User: The target is the gp53-like C-terminal domain-containing protein, a putative tail fiber protein from Enterobacteriaceae: MTGVFDSNGYLKIPAIIGGVKKTLIIQWGQGNNTPSATSQTSYPIPFPEKVFQVIPIGFQVAGNQQSFVTLNSTTPLDKFTWNGFFVPGGTAPSLSSQAGQVSCRYIVIGW

The starting minibinder has 78 residues: SLFRELAKYVQITEEQLQTMERQAEMSFERLAKESPEDAEEFMSIMRNGISFMKARRDSPEGKSVYIIFALALAVLQQ

Predicted starting complex, target first:
């Protein structure tokens, strides 16, 4: 199967990357924050060799709040780590430790 | 999904599909020099995806596949 086109999914394509035959993999999905300061989100499938770029987008689940995310580690082949921040109306951003308060939608590219 | 949200802002034009076909042919030619078998697989994936997009040009599903394939081809042009 070359891909799974669901909410969390991937596409695999044979290609030449940097002059070398590789399998290009593009994945996408969503993770939610955990009570820990740092959250972890697993990719639908592991990359064989390299994560080239993670493109995260913060998403809040509660109305009248804003959120953003910052990347921690993108080196692992099967997951990335991130921190979620929420901004209640009229206050400074706070690191979220409340499970499910901040979501991280993402696109990840690698081979 | 993020791609379905992005699909709301996409119009699939004939020019975009022609550009995608051209980009796929360029990547095919490079891959065929290394592995004709992999190049055939690559082109099969591209043709199936483009056919899906053409059949569903105005739907969120077709637009989502377009964005994914456009991103893949953009990476391969690097």
């Amino acid at each position: 199967m070359t891909g799974v086109f669901d909410s969390n999914g991937y596409l695999k394509i044979p290609a030449i990357i940097g002059g070398v035959k590789k399998t290009l993999i593009i994945q996408w999905g969503q993770g939610n924050n955990t009570p820990s300061a740092t959250s972890q989100t697993s990719y639908p499938i592991p990359f064989p060799e390299k994560v080239f770029q993670v493109i995260p987008i913060g998403f809040q689940v509660a109305g009248n709040q804003q959120s953003f995310v910052t990347l921690n580690s993108t080196t692992p082949l099967d997951k990335f780590t991130w921190n979620g921040f929420f901004v209640p109306g009229g206050t400074a951003p706070s690191l979220s430790s409340q499970a499910g308060q901040v979501s991280c939608r993402y696109i990840v590219i690698g081979w | 999904s993020l791609f379905r949200e992005l699909a709301k802002y996409v119009q699939i034009t004939e020019e975009q599909l022609q550009t995608m076909e051209r980009q796929a042919e360029m990547s095919f030619e490079r891959l065929a020099k290394e592995s004709p078998e992999d190049a055939e697989e690559f082109m099969s994936i591209m043709r199936n995806g483009i056919s899906f997009m053409k059949a569903r040009r105005d739907s969120p599903e077709g637009k989502s596949v377009y964005i994914i394939f456009a991103l893949a081809l953009a990476v391969l042009q690097q």

Where do they meet?

Advisor: On a largely hydrophobic surface of target strands. Binder helix 1 lies against target W28, I57 and I107, helices 2 and 3 cover target I13 through I16 and K21, and helix 4 rests on target residues including L11, L24, I26 and I109. All structures and effects on binding described here come from computation, not experiment.

User: What does L2Y/A72D do?

Advisor: Predicted affinity falls sharply against the parent, meaning the best design so far. Binder L2 normally contacts target I57 and I107, while A72 grazes target I13, L24 and I26. The mutant cannot be placed reliably. Burying a charge at 72 could be costly, but the larger tyrosine may also interfere.

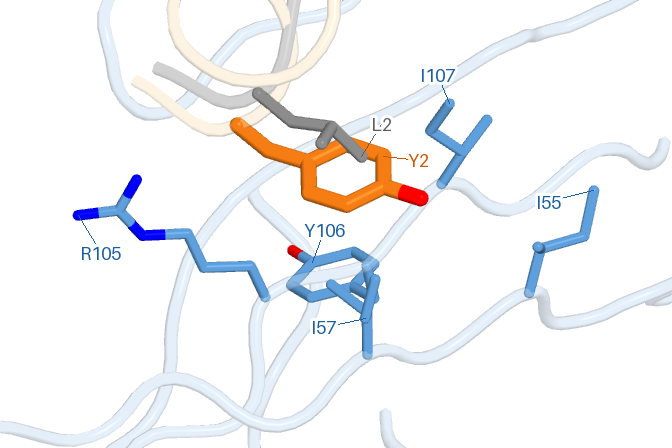
L2Y beside target I57, R105 and I107, with the old side chain gray, the new one orange and target residues blue. In every panel, a dashed line is a polar contact in that particular model; only those that persist from model to model count as bonds in the text.

User: And F3Y/V75I?

Advisor: Computed binding goes down. Binder Y3 keeps target W28 but loses I107, while I75 retains the valine's contacts with target L24 and I109. The hydroxyl may suit this nonpolar patch poorly, though the two effects are not separated.

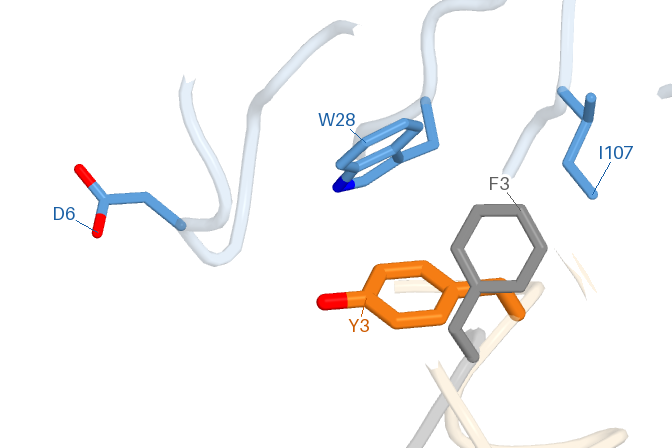
F3Y with target D6, W28 and I107.

User: How does R30V/E41R/V75L/L76A fare?

Advisor: Predicted binding is much weaker, with no dependable pose. In the parent, R30 skims target I16, E41 meets target P14, and V75 and L76 together cover target A15, L24 and I109. Alanine at 76 probably gives up useful packing, but any of the four could contribute.

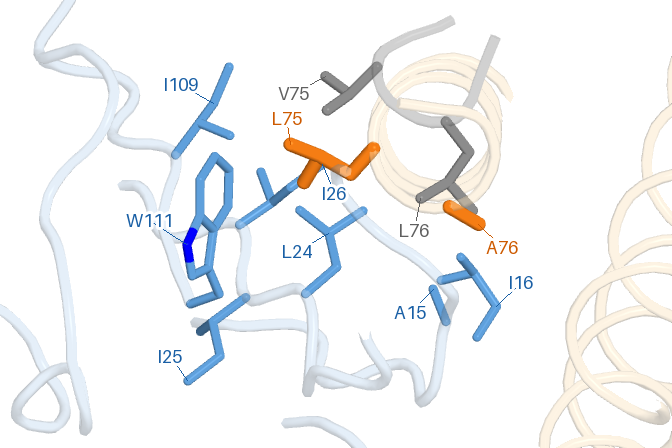
L76A and V75L laid onto the parent's pose, near target A15, L24 and I109.

User: What about F3Y/E34F/I68K/L71I?

Advisor: Computed binding drops steeply, and the mutant's position is uncertain. Binder I68 ordinarily sits against target F5, L11 and W28, a plausibly poor setting for charged lysine. The other mutations alter residues contacting target I16, I26, I107 and I109, so the blame stays shared.

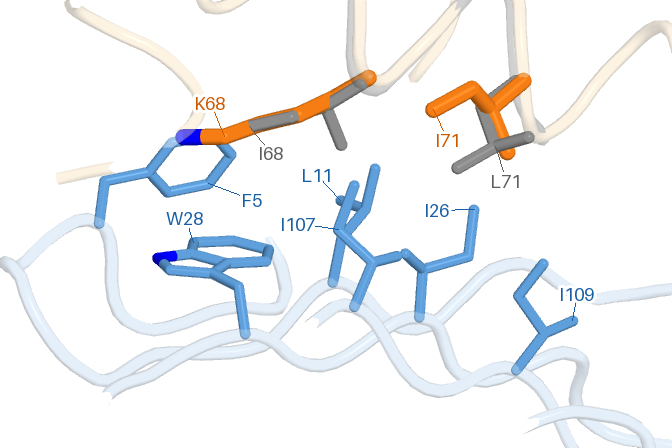
I68K and L71I among target F5, L11, I26, W28 and I109.

User: What happens with A72W alone?

Advisor: Predicted affinity falls a long way. The small alanine on helix 4 only brushes target I13, L24 and I26, but light contact need not mean spare room. Tryptophan probably crowds the interface, though there is no reliable pose to confirm it.

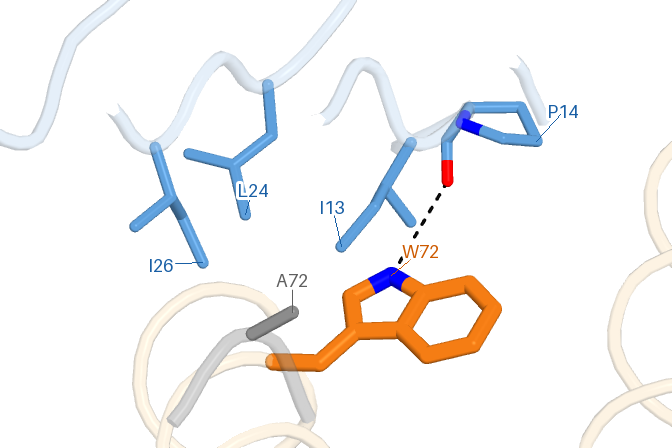
A72W near target I13, L24 and I26.

User: And I68V/L76F?

Advisor: Predicted binding is far weaker, and no clear arrangement emerges. Valine shortens the side chain facing target F5, L11 and W28, while phenylalanine enlarges the one facing target A15 and L24. Both remain hydrophobic, suggesting that shape also matters along helix 4.

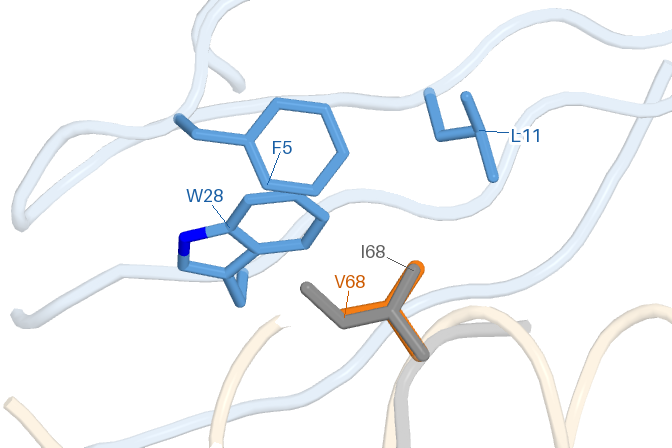
I68V with target F5, L11 and W28.

User: What comes of L31Q/D38E?

Advisor: Computed binding goes down heavily, leaving the new contacts uncertain. The parent's L31 nestles against target P14, A15, I16 and K21, and its D38 forms a salt bridge with that lysine. A polar glutamine may spoil the packing, or the longer glutamate may misplace the charge.

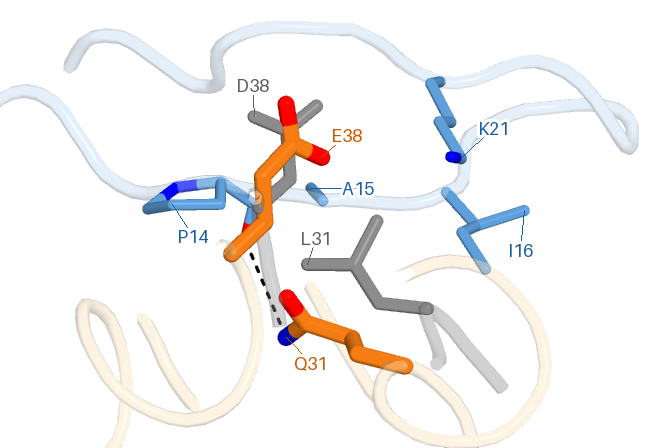
L31Q and D38E beside target P14, A15, I16 and K21.

User: How about D38E/E41V/I45S/A72V?

Advisor: Predicted affinity falls greatly, without a trustworthy pose. The helix 3 mutations change residues touching target K21, P14 and T2, while valine adds bulk at binder position 72. Crowding there would fit the A72W result, but this mutant cannot establish it.

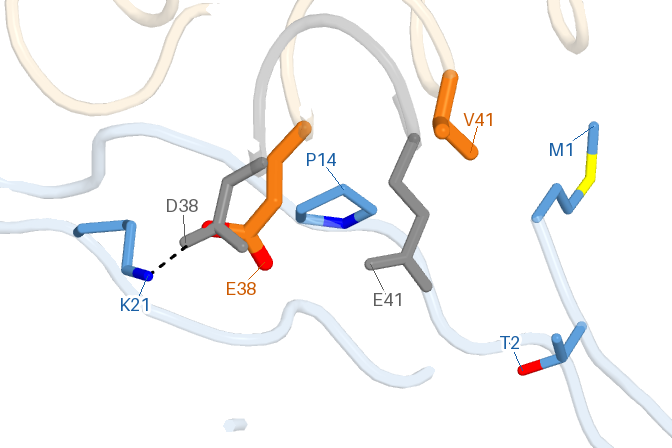
D38E and E41V with target T2, P14 and K21.

User: What does E34R do?

Advisor: Predicted binding is weaker. The arginine on helix 2 still lies against target I16 and adds a hydrogen bond to the target G19 backbone, but binder L31 loses target K21. Placing a positive charge near that lysine may cost more than the new bond returns.

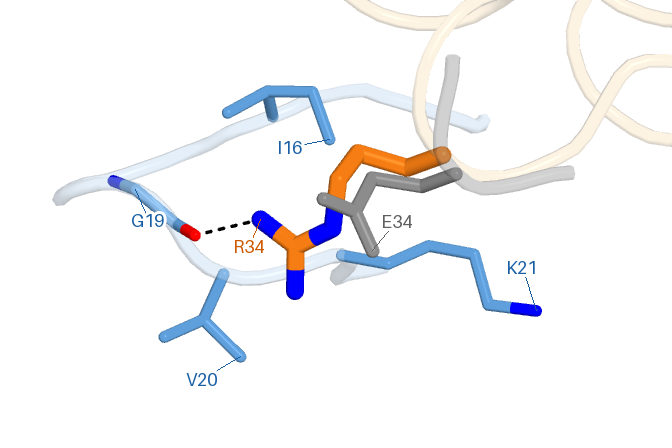
E34R near target I16, G19 and K21.

User: And I68W?

Advisor: Computed binding goes down by a wide margin. The binder has no settled placement, so I can only infer that the space among target F5, L11 and W28 accommodates isoleucine better than a broad double ring.

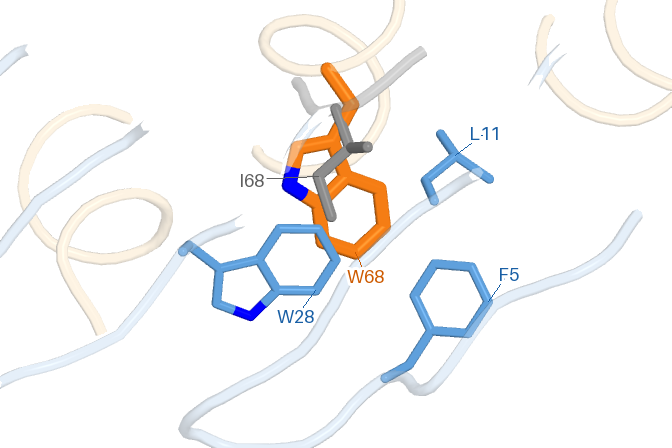
I68W beside target F5, L11 and W28.

User: What about D38H/E41F/F42Y/L76W?

Advisor: Predicted affinity falls severely, and the pose is unresolved. The mutant removes the acid paired with target K21 and enlarges side chains facing target I13, P14, A15 and L24. Either lost charge pairing or crowding could explain it.

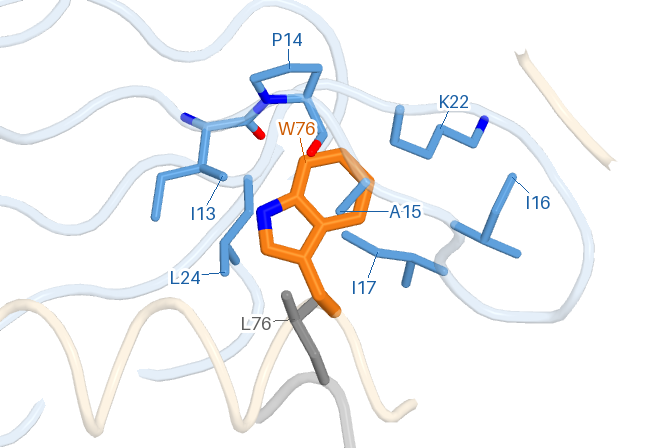
L76W laid onto the parent's pose, near target A15, I17 and L24.

User: How does M46F fare?

Advisor: Computed binding goes up, making this the new parent. Methionine on helix 3 scarcely reaches target I13, whereas phenylalanine packs against it. Binder V65, I68 and V75 lose contact with target F5, L11 and L24 respectively, so the ring's fit apparently outweighs those losses.

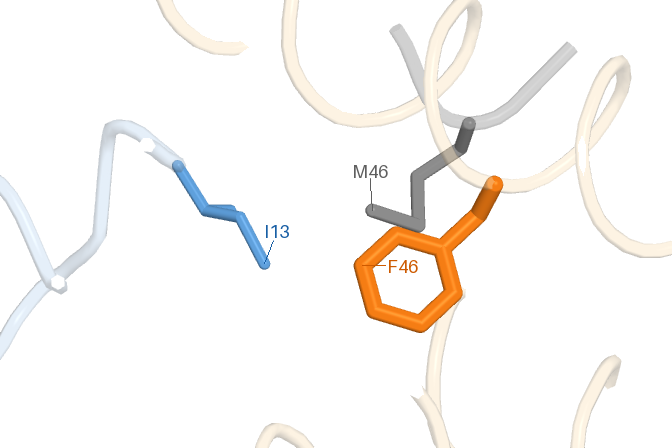
M46F with target I13.

User: And Q23G?

Advisor: Predicted affinity is essentially unchanged, and the parent keeps Q23. Neither residue at this helix 2 position makes lasting contact with the target.

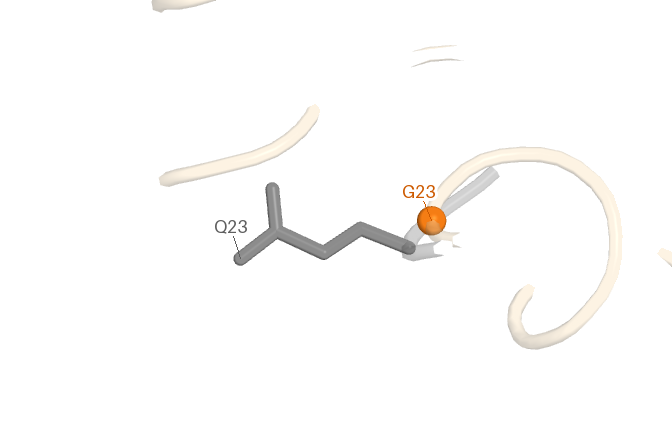
Q23G, with no target residue close enough to draw.

User: What happens with L2I?

Advisor: Predicted binding is stronger, and I2 carries forward. In this background, both leucine and isoleucine touch target I57, R105, Y106 and I107. Branching nearer the backbone may fit better, but the contacts alone do not explain the gain.

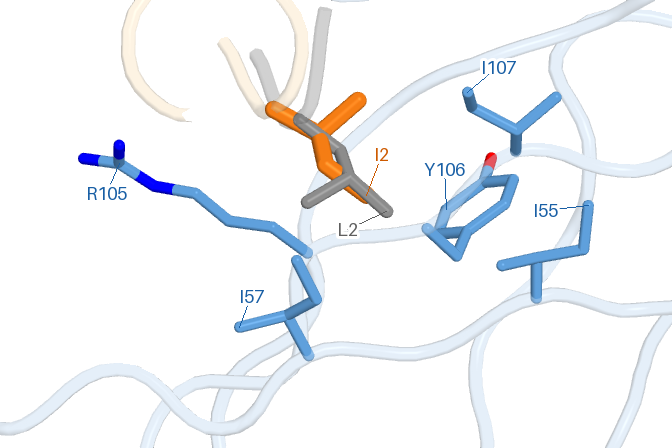
L2I beside target I57, R105, Y106 and I107.

User: What about F69Y?

Advisor: Predicted affinity falls sharply. Tyrosine on helix 4 keeps target L11 and adds F5, while binder S1, V65 and I68 gain contacts too. However, binder I2 loses target Y106, and binder L71 loses target I107. The hydroxyl may be costly to bury or may shift the binder unfavorably.

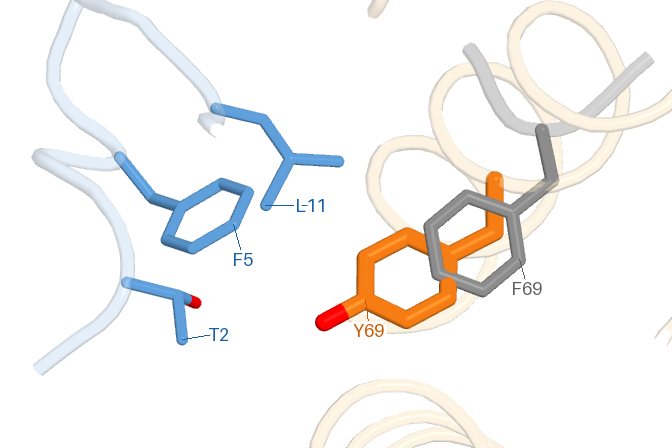
F69Y with target T2, F5 and L11.

User: And F28Y/R30E?

Advisor: Computed binding goes up, and both helix 2 mutations join the parent. Position 28 has no persistent target contact before or after, and E30 rests on target I16 as arginine does. Electrostatics or an effect within the binder might help, but the contacts leave the cause open.

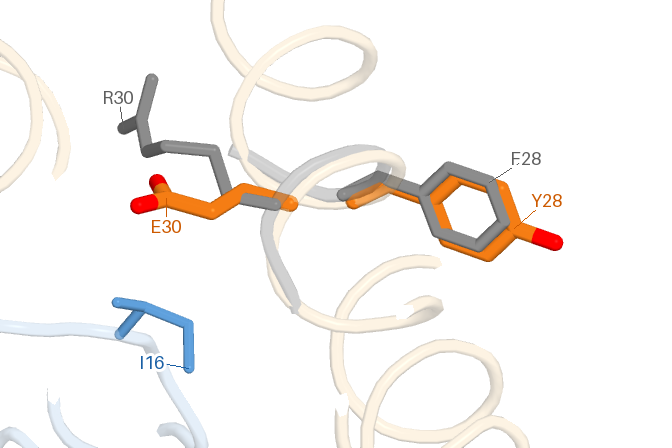
R30E and F28Y with target I16.

User: What does E30Q/E34Y/L76M/Q78K do?

Advisor: Predicted binding is much weaker. Binder Q30 loosens from target I16, while Y34 keeps that contact. M76 trades target I17 for I13, and K78 loses a faint contact with target F52. Elsewhere, binder V75 gains target L24 and binder F42 loses target P14. Removing two acids may hurt, as may the repacking.

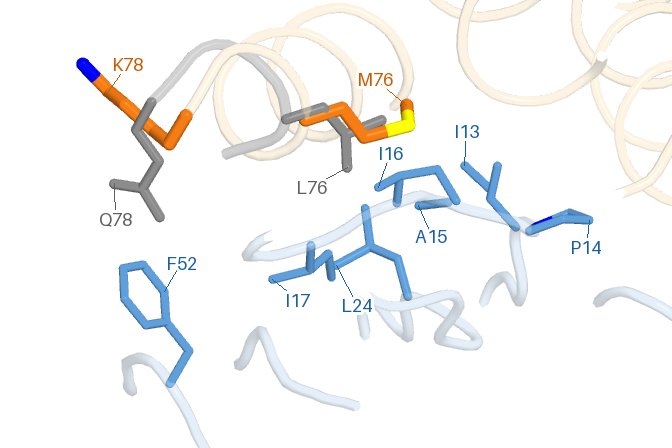
L76M and Q78K with target I13, A15, I17, L24 and F52.

User: How about S1N/E30F/E34Q/E41I?

Advisor: Computed binding goes down substantially despite added contacts. Binder N1 engages target S7 and W28, Q34 hydrogen bonds to the target G19 backbone, and D38 packs against target K21. I41 retains target P14, but F30 hardly reaches target I16. Losing three acids is one possible cause.

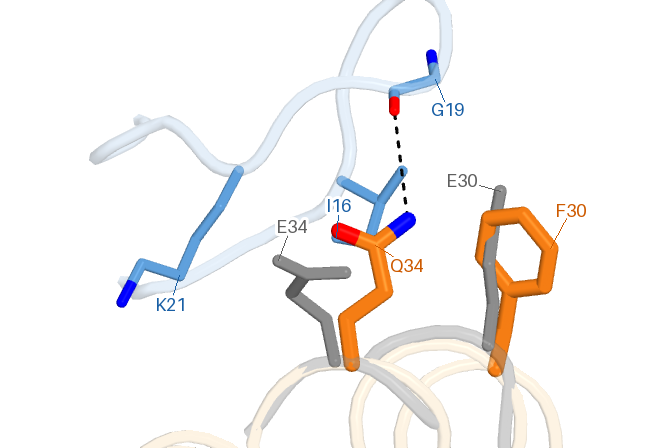
E34Q and E30F near target I16, G19 and K21.

User: And E14D/F42Y/G62A/S64A?

Advisor: Predicted affinity rises, and all four are kept. Binder Y42 covers target I13 and P14 as phenylalanine does, and the other three make no sustained target contact. Binder S35, I45 and I68 newly reach target K21, I13 and I26 respectively. The alanines may steady helix 4, but no single mutation can take the credit.

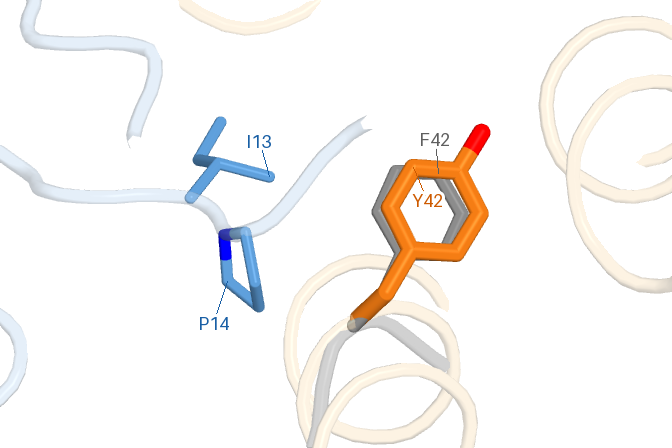
F42Y beside target I13 and P14.

User: Which design is best overall?

Advisor: The one carrying L2I/E14D/F28Y/R30E/F42Y/M46F/G62A/S64A, with a confidently modelled interface and far stronger predicted binding than the start: SIFRELAKYVQITDEQLQTMERQAEMSYEELAKESPEDAEEYMSIFRNGISFMKARRDSPEAKAVYIIFALALAVLQQ

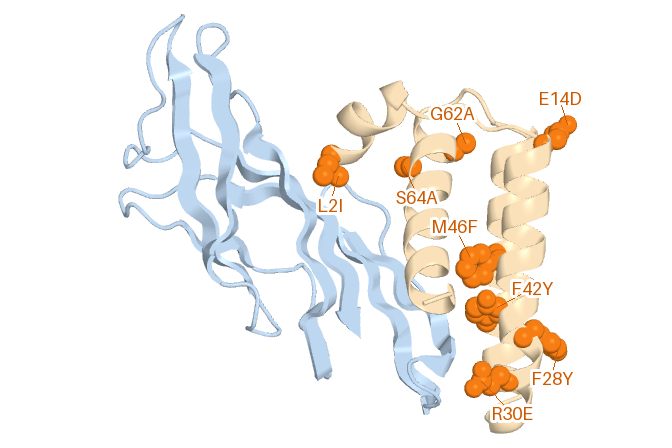
The final complex, with the target pale blue, the binder pale orange and side chains that differ from the start as orange spheres.

User: What does this target want from a binder?

Advisor: The predictions favor closely fitted hydrophobic side chains. Binder I2 and F3 cover the patch around target W28, I57 and I107, while aromatic rings at binder 42 and 46 cover target I13. Only L2I and M46F show gains in isolation. Binder L31 holds target A15 and I16, and the aliphatic I68, L71, V75 and L76 of helix 4 span target L24, I26, W28 and I109.

At the edge, the predictions favor acids: binder D38 pairs with target K21, and E30 and E34 lie against target I16, though most of that evidence comes from combined mutations. They disfavor tryptophan at binder 68 or 72, tyrosine at 69 and arginine at 34. Keeping position 72 small and the buried face nonpolar looks safer than adding bulk or polar groups for extra contacts.